# Antibody Fv mutants against ribosomal protein bS16

The target was small ribosomal subunit protein bS16 from Syntrophus aciditrophicus.

Target sequence (residues cited without a prefix): MAVKIRLARMGAKKKPFYRIVVSDSESPRDGRFLEIVGNYDPGKDPAEVNVKESRLLEWLSKGAKPTLTVSQLLQKKGIKVGA

Starting Fv (heavy chain H:, light chain L:, each numbered sequentially): VH: EVQLVQSGAEVKKPGSSVKVSCKASGGSFRKSAISWVRQAPGQGLEWMGVIIPKYGKADYAQKFQGRVTITADESTSTAYMELSSLRSEDTAVYYCARDTPDDYSYYFAYWGQGTLVTVSS VL: NFMLTQPHSVSESPGKTVTISCTRSSGNIENDWVQWYQQRPGSAPTTVIYRFDERPSGVPDRFSGSIDSSSNSASLTISGLKTEDEADYYCQSLDSSSQEEVFGGGTKLTVL

Predicted starting complex, target first:
Amino acid sequence: MAVKIRLARMGAKKKPFYRIVVSDSESPRDGRFLEIVGNYDPGKDPAEVNVKESRLLEWLSKGAKPTLTVSQLLQKKGIKVGA
Amino acid sequence: EVQLVQSGAEVKKPGSSVKVSCKASGGSFRKSAISWVRQAPGQGLEWMGVIIPKYGKADYAQKFQGRVTITADESTSTAYMELSSLRSEDTAVYYCARDTPDDYSYYFAYWGQGTLVTVSS
Amino acid sequence: NFMLTQPHSVSESPGKTVTISCTRSSGNIENDWVQWYQQRPGSAPTTVIYRFDERPSGVPDRFSGSIDSSSNSASLTISGLKTEDEADYYCQSLDSSSQEEVFGGGTKLTVL
Repeated sequence: MAVKIRLARMGAKKKPFYRIVVSDSESPRDGRFLEIVGNYDPGKDPAEVNVKESRLLEWLSKGAKPTLTVSQLLQKKGIKVGA
Repeated sequence: EVQLVQSGAEVKKPGSSVKVSCKASGGSFRKSAISWVRQAPGQGLEWMGVIIPKYGKADYAQKFQGRVTITADESTSTAYMELSSLRSEDTAVYYCARDTPDDYSYYFAYWGQGTLVTVSS
Repeated sequence: NFMLTQPHSVSESPGKTVTISCTRSSGNIENDWVQWYQQRPGSAPTTVIYRFDERPSGVPDRFSGSIDSSSNSASLTISGLKTEDEADYYCQSLDSSSQEEVFGGGTKLTVL
């Protein structure tokens, strides 16, 4: 199964808040996620990123592909995204 | 167009199990989330768990972990909820509910008619 | 997990306005969408509000939703009350940490 790790917008209209989710890469419009692996609050200073690290690493080991934005957030958090 | 039809009422003895069915029509069964929500007489709504049939893996509320099993059969577009080790406190109306895949809201847009399960000695 | 707390009952006269509160016990109300469901006696619930303040097709615009970050709560407001609005109302939100759906305890609305 091909899966991606992406942001899902959740917050109020002018208060962005995101879930970091694992979802099926074949149906991006479906919106349904398989698992929530974190959140991202760009409204905080500094921006807040929380990751369920053990769950995230398990999905990465199974070949889940983070989007560019998620990869950048994980890198800033010090989480190795690779191969 | 979207419709969820549940199996009929059941009367069960303590310690037994019950399996309630929820047949879906309209929309994509395979990719939709089917949740189970129960309501004891005179009480509120209580979420039990969810399945997305395409992935086959169910997630459960902690309260029901170990007693509930949620499954789906894509060939019949039917979801099932089985609750084991029944107690009188499990007497309730059991609903299935389905989200809408297009709006990313993760809310219960469509509900079955409910199935009364009565657990009595 | 957080809890969603609602008043047990509210009542108001036809034509008036009522507000039903839904207070979240931990975490920020604004981070996870709040839905509202109406349940008439003997019937399955139906959605009246989703994503804090959106109405499904067919729901009259006298139903509205809002949130208040300072009290960590969501509210369902029903204006121009009709006797047909007499029902139980539940708020609901997803707890992202546990992936569990959380319902409020429900509010019985009586229209006198």

Binding was never measured, and all structures and outcomes here are computed predictions.

## 1. H:D103W + L:S96A

With H:D103W + L:S96A, predicted binding was stronger than for the starting Fv. In CDR-H3, H:Asp103 had made no lasting contact, whereas H:Trp103 lay against Asp24, Glu26, Ser27 and Arg32 and formed a main-chain hydrogen bond with Arg32. L:Ala96 gave up the serine's hydrogen bond to Arg19 but still touched that residue. The broad indole ring plausibly outweighed this loss, although neither swap was tested alone. This mutant became the working design.

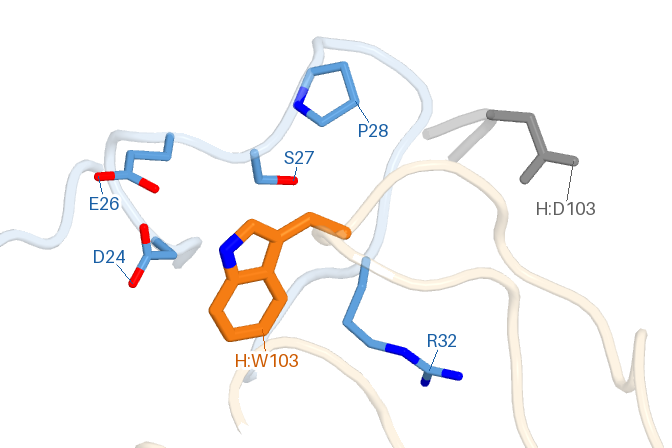
H:D103W near Asp24, Glu26, Ser27 and Arg32, with the earlier binder overlaid on the new pose (old side chain gray, new orange, target blue). Only one of the repeated predictions is pictured each time, with dashes for its possible hydrogen bonds; a bond that most other predictions lack is treated as absent in the text.

## 2. H:W103T + L:A96S

H:W103T + L:A96S came out behind the working design in the prediction and was discarded. L:Ser96 recovered its hydrogen bond to Arg19 and its contact with Ile36, but H:Thr103 held none of the tryptophan's contacts. The restored hydroxyl apparently could not compensate for the missing ring.

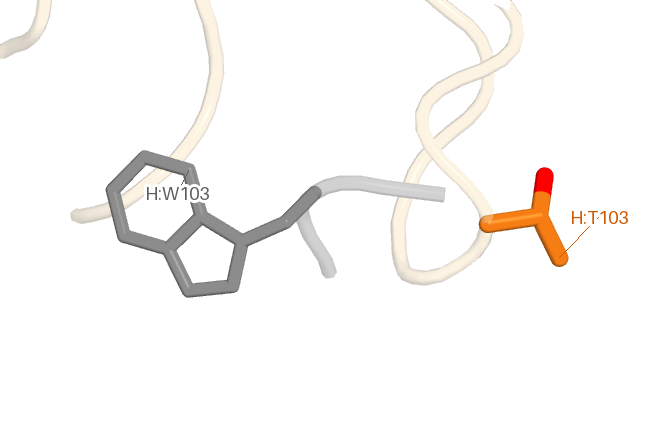
H:W103T, with the earlier binder overlaid on the new pose.

## 3. L:N31L + L:W33N

L:N31L + L:W33N was predicted to diminish binding sharply and was dropped. L:Leu31 still met Phe17. At the framework position beside CDR-L1, however, L:Asn33 only grazed Met10 and Gly11, where the tryptophan had rested on Met10 and hydrogen-bonded to its backbone. Arg32 also exchanged its salt bridge with H:Asp99 for bridges with H:Asp59 and L:Glu101, suggesting a wider rearrangement.

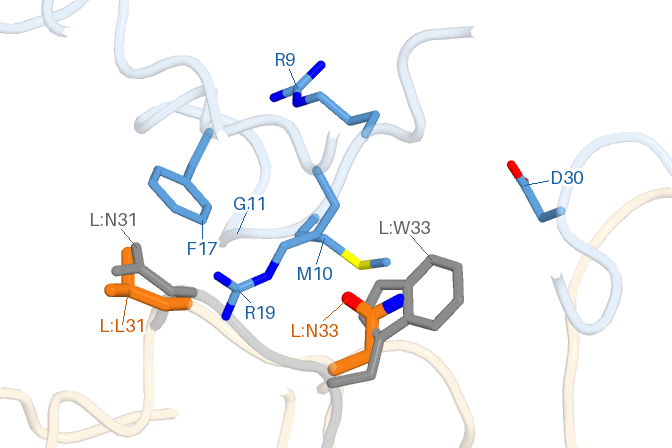
L:N31L + L:W33N with Met10, Gly11, Phe17 and Arg19.

## 4. H:Y55K + H:W103Q

By the model, H:Y55K + H:W103Q was less likely to bind, so the working design stood. In CDR-H2, H:Tyr55 had covered Met1, Val3 and Leu34 while hydrogen-bonding to Asp24; lysine engaged only Leu34. H:Gln103 merely brushed Asp30, Gly31 and Arg32. Both swaps replaced rings with flexible polar chains, which probably covered these surfaces less well.

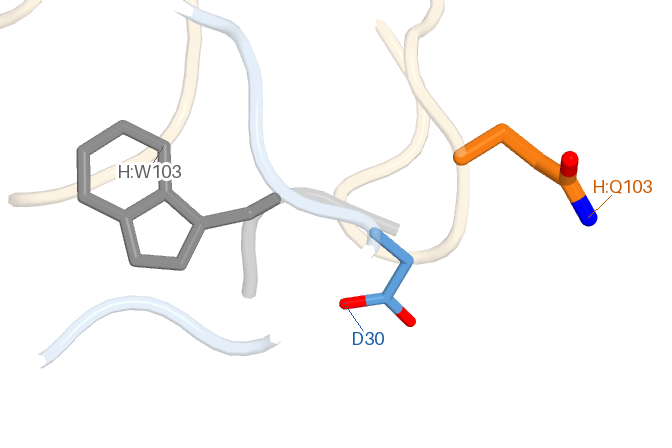
H:W103Q near Asp30, with the earlier binder overlaid on the new pose.

## 5. H:W103D + L:D32E

Predicted binding was weaker with H:W103D + L:D32E, and neither swap was kept. L:Glu32 preserved the salt bridge to Arg19, while H:Asp103 again found no stable partner. Because L:Ala96 was still present, the result supported a role for the tryptophan in the first mutant's gain, though a cost from the longer glutamate could not be excluded.

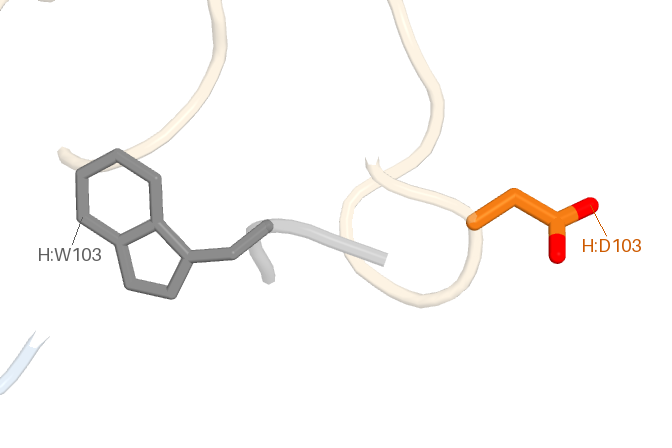
H:W103D, with the earlier binder superposed on the new pose.

## 6. L:W33L + L:D53W

L:W33L + L:D53W fell far behind in the prediction and was set aside. L:Leu33 stayed against Met10 but lost both hydrogen bonds to its backbone. L:Trp53, like the aspartate before it, made no consistent contact. The salt bridge from L:Arg51 to Asp30 also disappeared, and L:Arg24 approached Arg19, a potentially repulsive pairing.

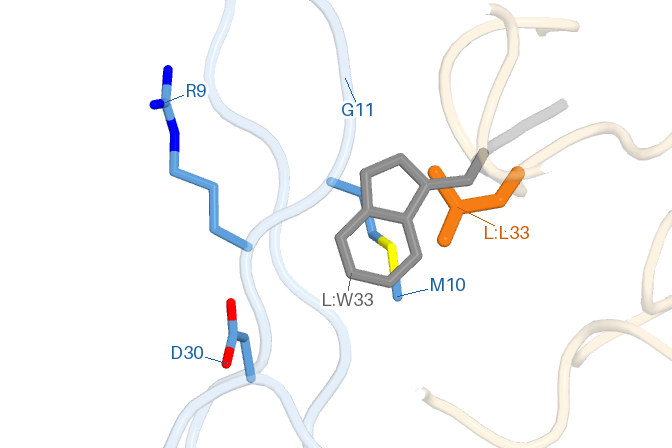
L:W33L with Arg9, Met10, Gly11 and Asp30.

## 7. H:W103N + L:W33F

H:W103N + L:W33F weakened predicted binding and was not retained. H:Asn103 touched only Arg32, without the main-chain bond. L:Phe33 kept a ring against Met10 but made neither of the tryptophan's hydrogen bonds, and L:Arg51 let go of Asp30. An aromatic ring alone thus did not preserve the polar contacts in this mutant.

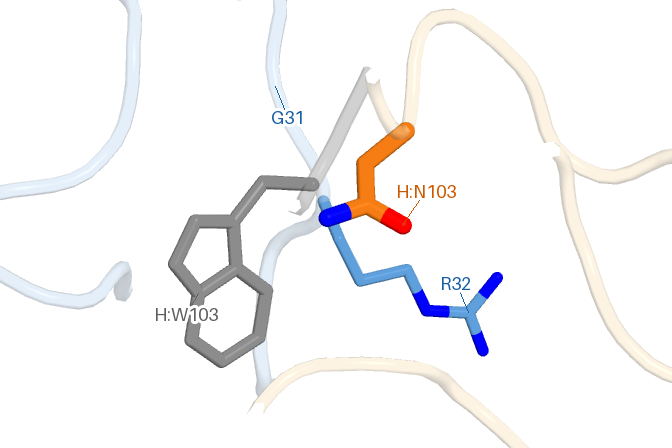
H:W103N near Gly31 and Arg32, with the earlier binder overlaid on the new pose.

## 8. H:K57V + L:S97H

The model rated H:K57V + L:S97H less likely to bind, leaving the working design unchanged. H:Val57 lost the lysine's glancing contacts with Leu34 and Glu35, while L:His97 skimmed Lys52 much as the serine had. H:Lys54 even gained a salt bridge to Glu26. These small changes did not explain the decline.

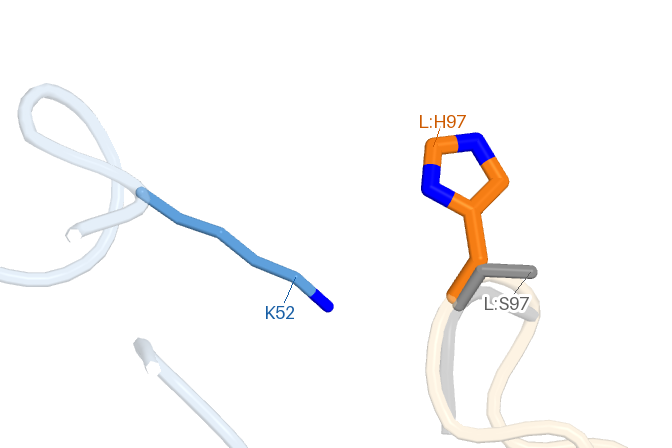
L:S97H beside Lys52.

## 9. H:K31R + H:A33K

The CDR-H1 pair H:K31R + H:A33K was predicted to diminish binding and was rejected. H:Arg31 maintained the salt bridge to Glu26 and added a backbone hydrogen bond to Arg32. H:Lys33 bonded to the Phe33 backbone, replacing the alanine's contact with Arg32. Meanwhile, H:Arg98 came near Arg32, and light-chain hydrogen bonds to Met10 and Ala12 were lost. Crowding positive charge around Arg32 may have contributed.

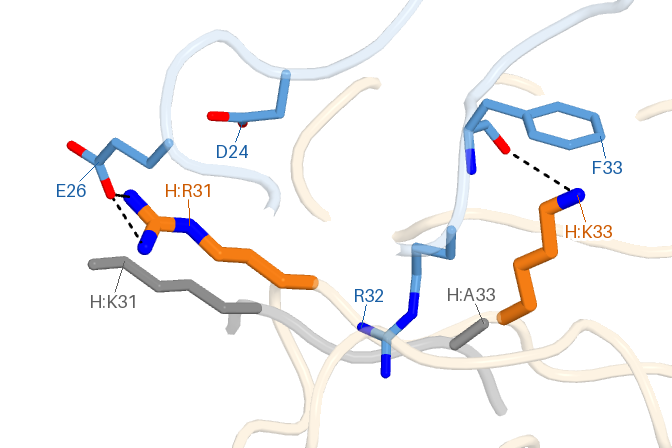
H:K31R + H:A33K with Asp24, Glu26, Arg32 and Phe33.

## 10. L:D32L + L:F52M

L:D32L + L:F52M was far less likely to bind, by the model, and was discarded. The complex could not be placed reliably, so the new contacts were unknown. Previously, L:Asp32 had paired with Arg19 and L:Phe52 had lain over Gly11 and Ala12. Leucine cannot form that salt bridge and methionine lacks a flat ring, so either loss could have mattered.

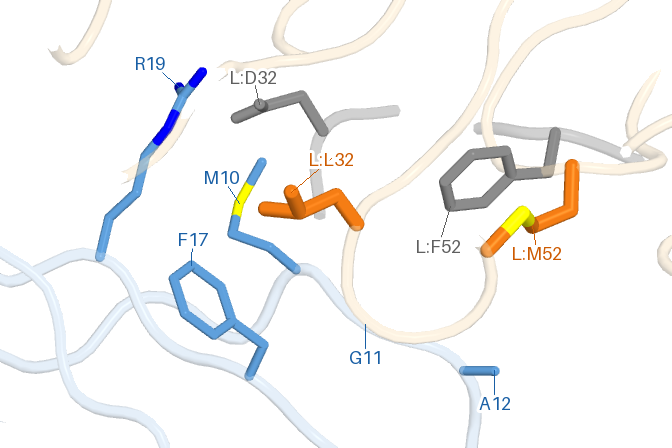
L:D32L + L:F52M with Gly11, Ala12, Phe17 and Arg19.

## 11. L:F52H + L:Q99M

L:F52H + L:Q99M came out behind in the prediction and was not carried forward. The smaller, more polar L:His52 scarcely reached Gly11 and no longer covered Ala12. In CDR-L3, L:Met99 contacted Glu35 and Ile36 but lacked the amide with which glutamine had hydrogen-bonded to the Ile36 backbone. H:Trp103 also lost its main-chain bond to Arg32.

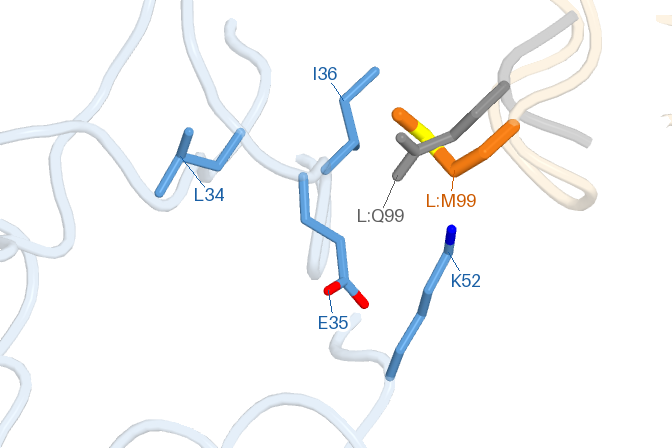
L:Q99M with Leu34, Glu35, Ile36 and Lys52.

## 12. H:A33E + L:D53E

Predicted binding was much weaker for H:A33E + L:D53E, which was dropped. Yet both swaps added salt bridges: H:Glu33 with Arg32, which alanine had simply touched, and L:Glu53, at a previously unengaged position, with Lys13. Elsewhere, H:Lys31 lost Glu26, H:Tyr55 lost Val3 and H:Trp103 lost Asp24. The new pairs may have displaced better contacts, though the size of the decline remained unexplained.

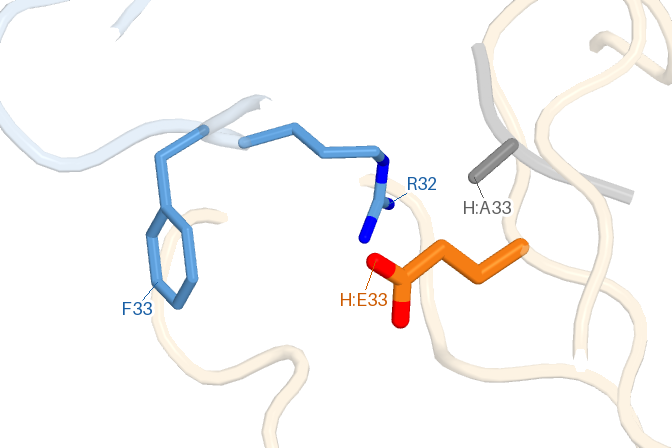
H:A33E beside Arg32 and Phe33.

## 13. H:W103Y + L:Q99E

With H:W103Y + L:Q99E, predicted binding was weaker, and the working design stood. H:Tyr103 made only fleeting contact with the loop from Arg29 to Arg32, so even another aromatic failed to reproduce the indole's fit. L:Glu99 kept the hydrogen bond to the Ile36 backbone but leaned on Ile36 instead of the like-charged Glu35.

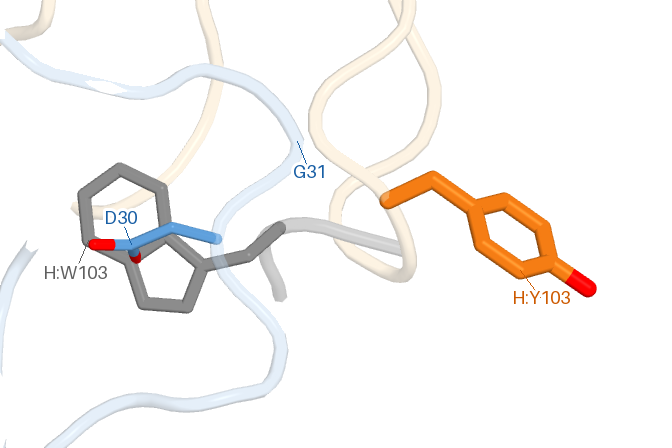
H:W103Y near Asp30 and Gly31, with the earlier binder overlaid on the new pose.

## 14. H:T100E + H:Y106L

The CDR-H3 pair H:T100E + H:Y106L was predicted to boost binding, and both swaps entered the working design. H:Leu106 retained the tyrosine's contacts with Met10, Arg32 and Phe33 and added Gly31, suggesting that a compact hydrophobic side chain sufficed. H:Glu100, like threonine, had no regular target partner, although an indirect effect was possible. H:Lys57 also gained a hydrogen bond to the Leu34 backbone and contact with Trp59.

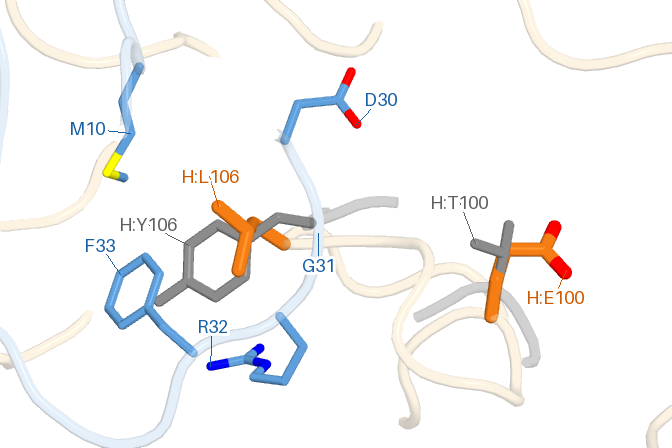
H:T100E + H:Y106L with Met10, Gly31, Arg32 and Phe33.

## 15. H:G56D + L:W33I

H:G56D + L:W33I came out ahead in the prediction and became the working design. Neither residue at H:56 engaged the target steadily. L:Ile33 gave up Gly11, Asp30 and the indole's hydrogen bond but still rested on Met10. Unlike asparagine, leucine and phenylalanine earlier, it preserved the main-chain bond with Met10, and L:Arg51 gained a bond to the Arg9 backbone. Backbone pairing may have mattered more than ring size, although the accompanying swaps differed in each case.

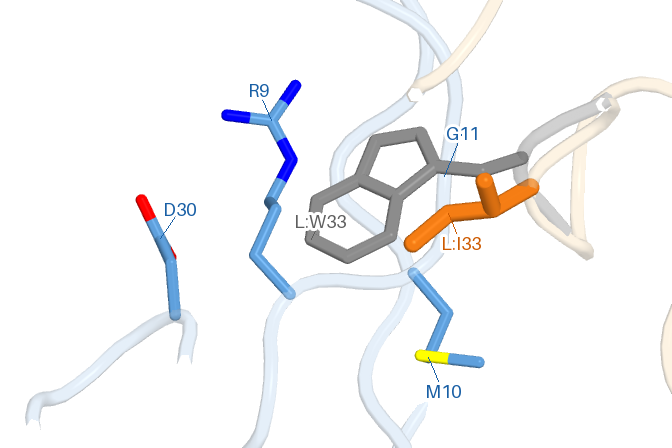
L:W33I with Arg9, Met10, Gly11 and Asp30.

## 16. H:D59L + H:D99I

H:D59L + H:D99I greatly diminished predicted binding and was rejected. H:Asp99 had formed a salt bridge with Arg32, whereas isoleucine made no lasting contact. H:Leu59, at a previously unengaged position, only grazed that arginine. Arg32 paired with L:Glu101 instead, and H:Trp103 lost Asp24 and Glu26. Removing two acids near Arg32 probably unsettled the packing around it.

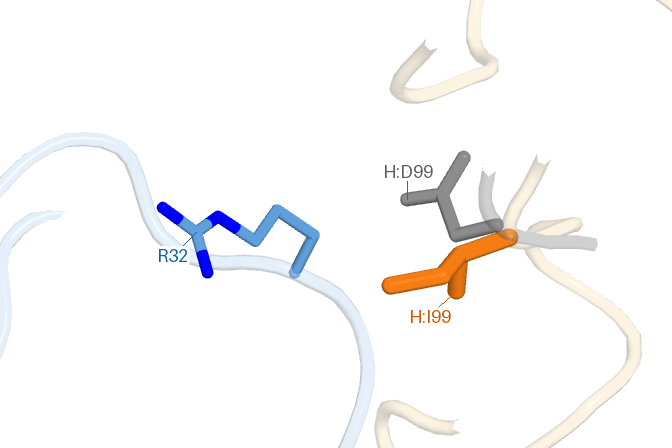
H:D99I beside Arg32.

## 17. H:R30E + L:E30Q

H:R30E + L:E30Q left predicted binding essentially unchanged and was not adopted. Position H:30 had no stable target contact with either charge. L:Gln30 kept the glutamate's main-chain bond to Ala12 and its contact with Lys15. New hydrogen bonds to Lys15 from L:Gln30 and L:Ser69 brought no evident net benefit.

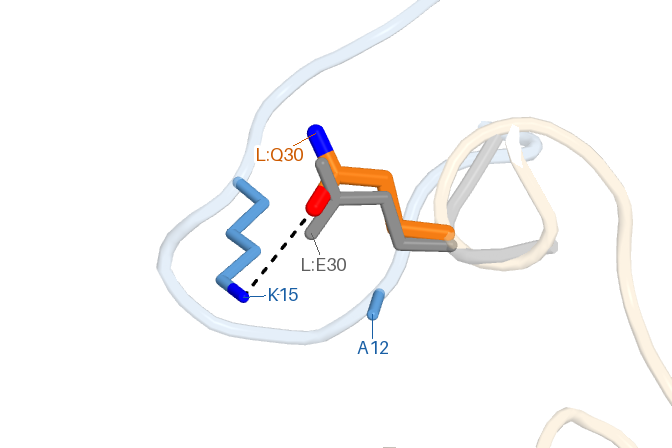
L:E30Q with Ala12 and Lys15.

## 18. H:Y55K + L:L94D

By the model, H:Y55K + L:L94D was much less likely to bind, and it was discarded. No dependable binding geometry emerged. H:Tyr55 had covered Met1, Val3, Asp24 and Leu34, while L:Leu94 had met Phe33 and Ile36. Placing charges against two largely nonpolar patches was a likely cause.

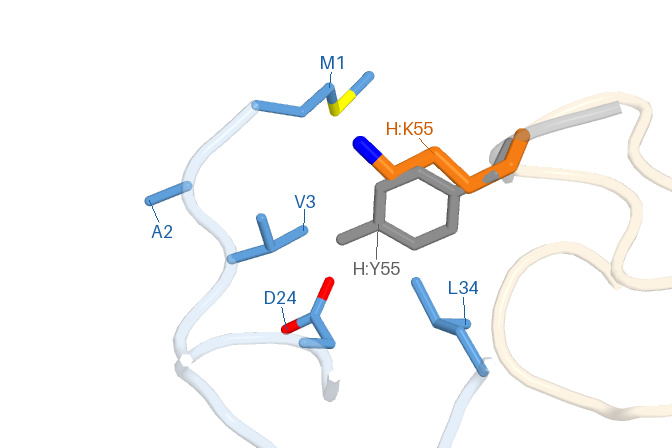
H:Y55K near Met1, Val3, Asp24 and Leu34, with the mutant overlaid on the earlier design's pose.

## Final design and what the predictions favored

The best design came from mutant 15 and carried H:G56D + H:T100E + H:D103W + H:Y106L + L:W33I + L:S96A. Its predicted binding was far stronger than that of the starting Fv, and its interface was modelled with confidence.

Final sequence: VH: EVQLVQSGAEVKKPGSSVKVSCKASGGSFRKSAISWVRQAPGQGLEWMGVIIPKYDKADYAQKFQGRVTITADESTSTAYMELSSLRSEDTAVYYCARDEPDWYSLYFAYWGQGTLVTVSS VL: NFMLTQPHSVSESPGKTVTISCTRSSGNIENDIVQWYQQRPGSAPTTVIYRFDERPSGVPDRFSGSIDSSSNSASLTISGLKTEDEADYYCQSLDASSQEEVFGGGTKLTVL

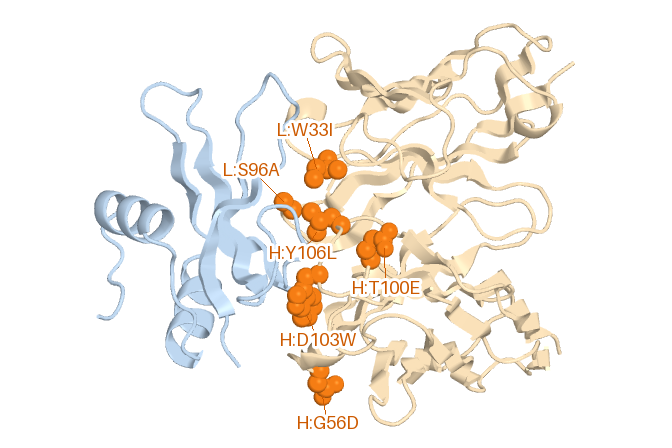
The whole final complex, with the target pale blue, the binder pale orange and side chains that differ from the start as orange spheres.

Because swaps came in pairs, preferences at single positions remained inferences. The predictions favored surrounding Arg32 with tryptophan at H:103, an acid at H:99, a small residue at H:33 and a hydrophobic side chain such as leucine at H:106. Nearby, tyrosine at H:55 suited Met1, Val3, Asp24 and Leu34, while lysines at H:31, H:54 and H:57 paired with Glu26, Asp24 and Glu35.

On the light chain, they favored aspartate at L:32 for Arg19, arginine at L:51 for Asp30, phenylalanine at L:52 over Gly11 and Ala12, and leucine at L:94 and glutamine at L:99 beside Ile36. Position L:33 fared best with isoleucine or tryptophan, hydrophobic residues that allowed main-chain pairing with Met10.

The predictions disfavored shrinking H:103, putting charges at H:33, H:55 or L:94, and removing the acids facing Arg19 and Arg32. New salt bridges did not help when established packing and backbone hydrogen bonds were lost in exchange.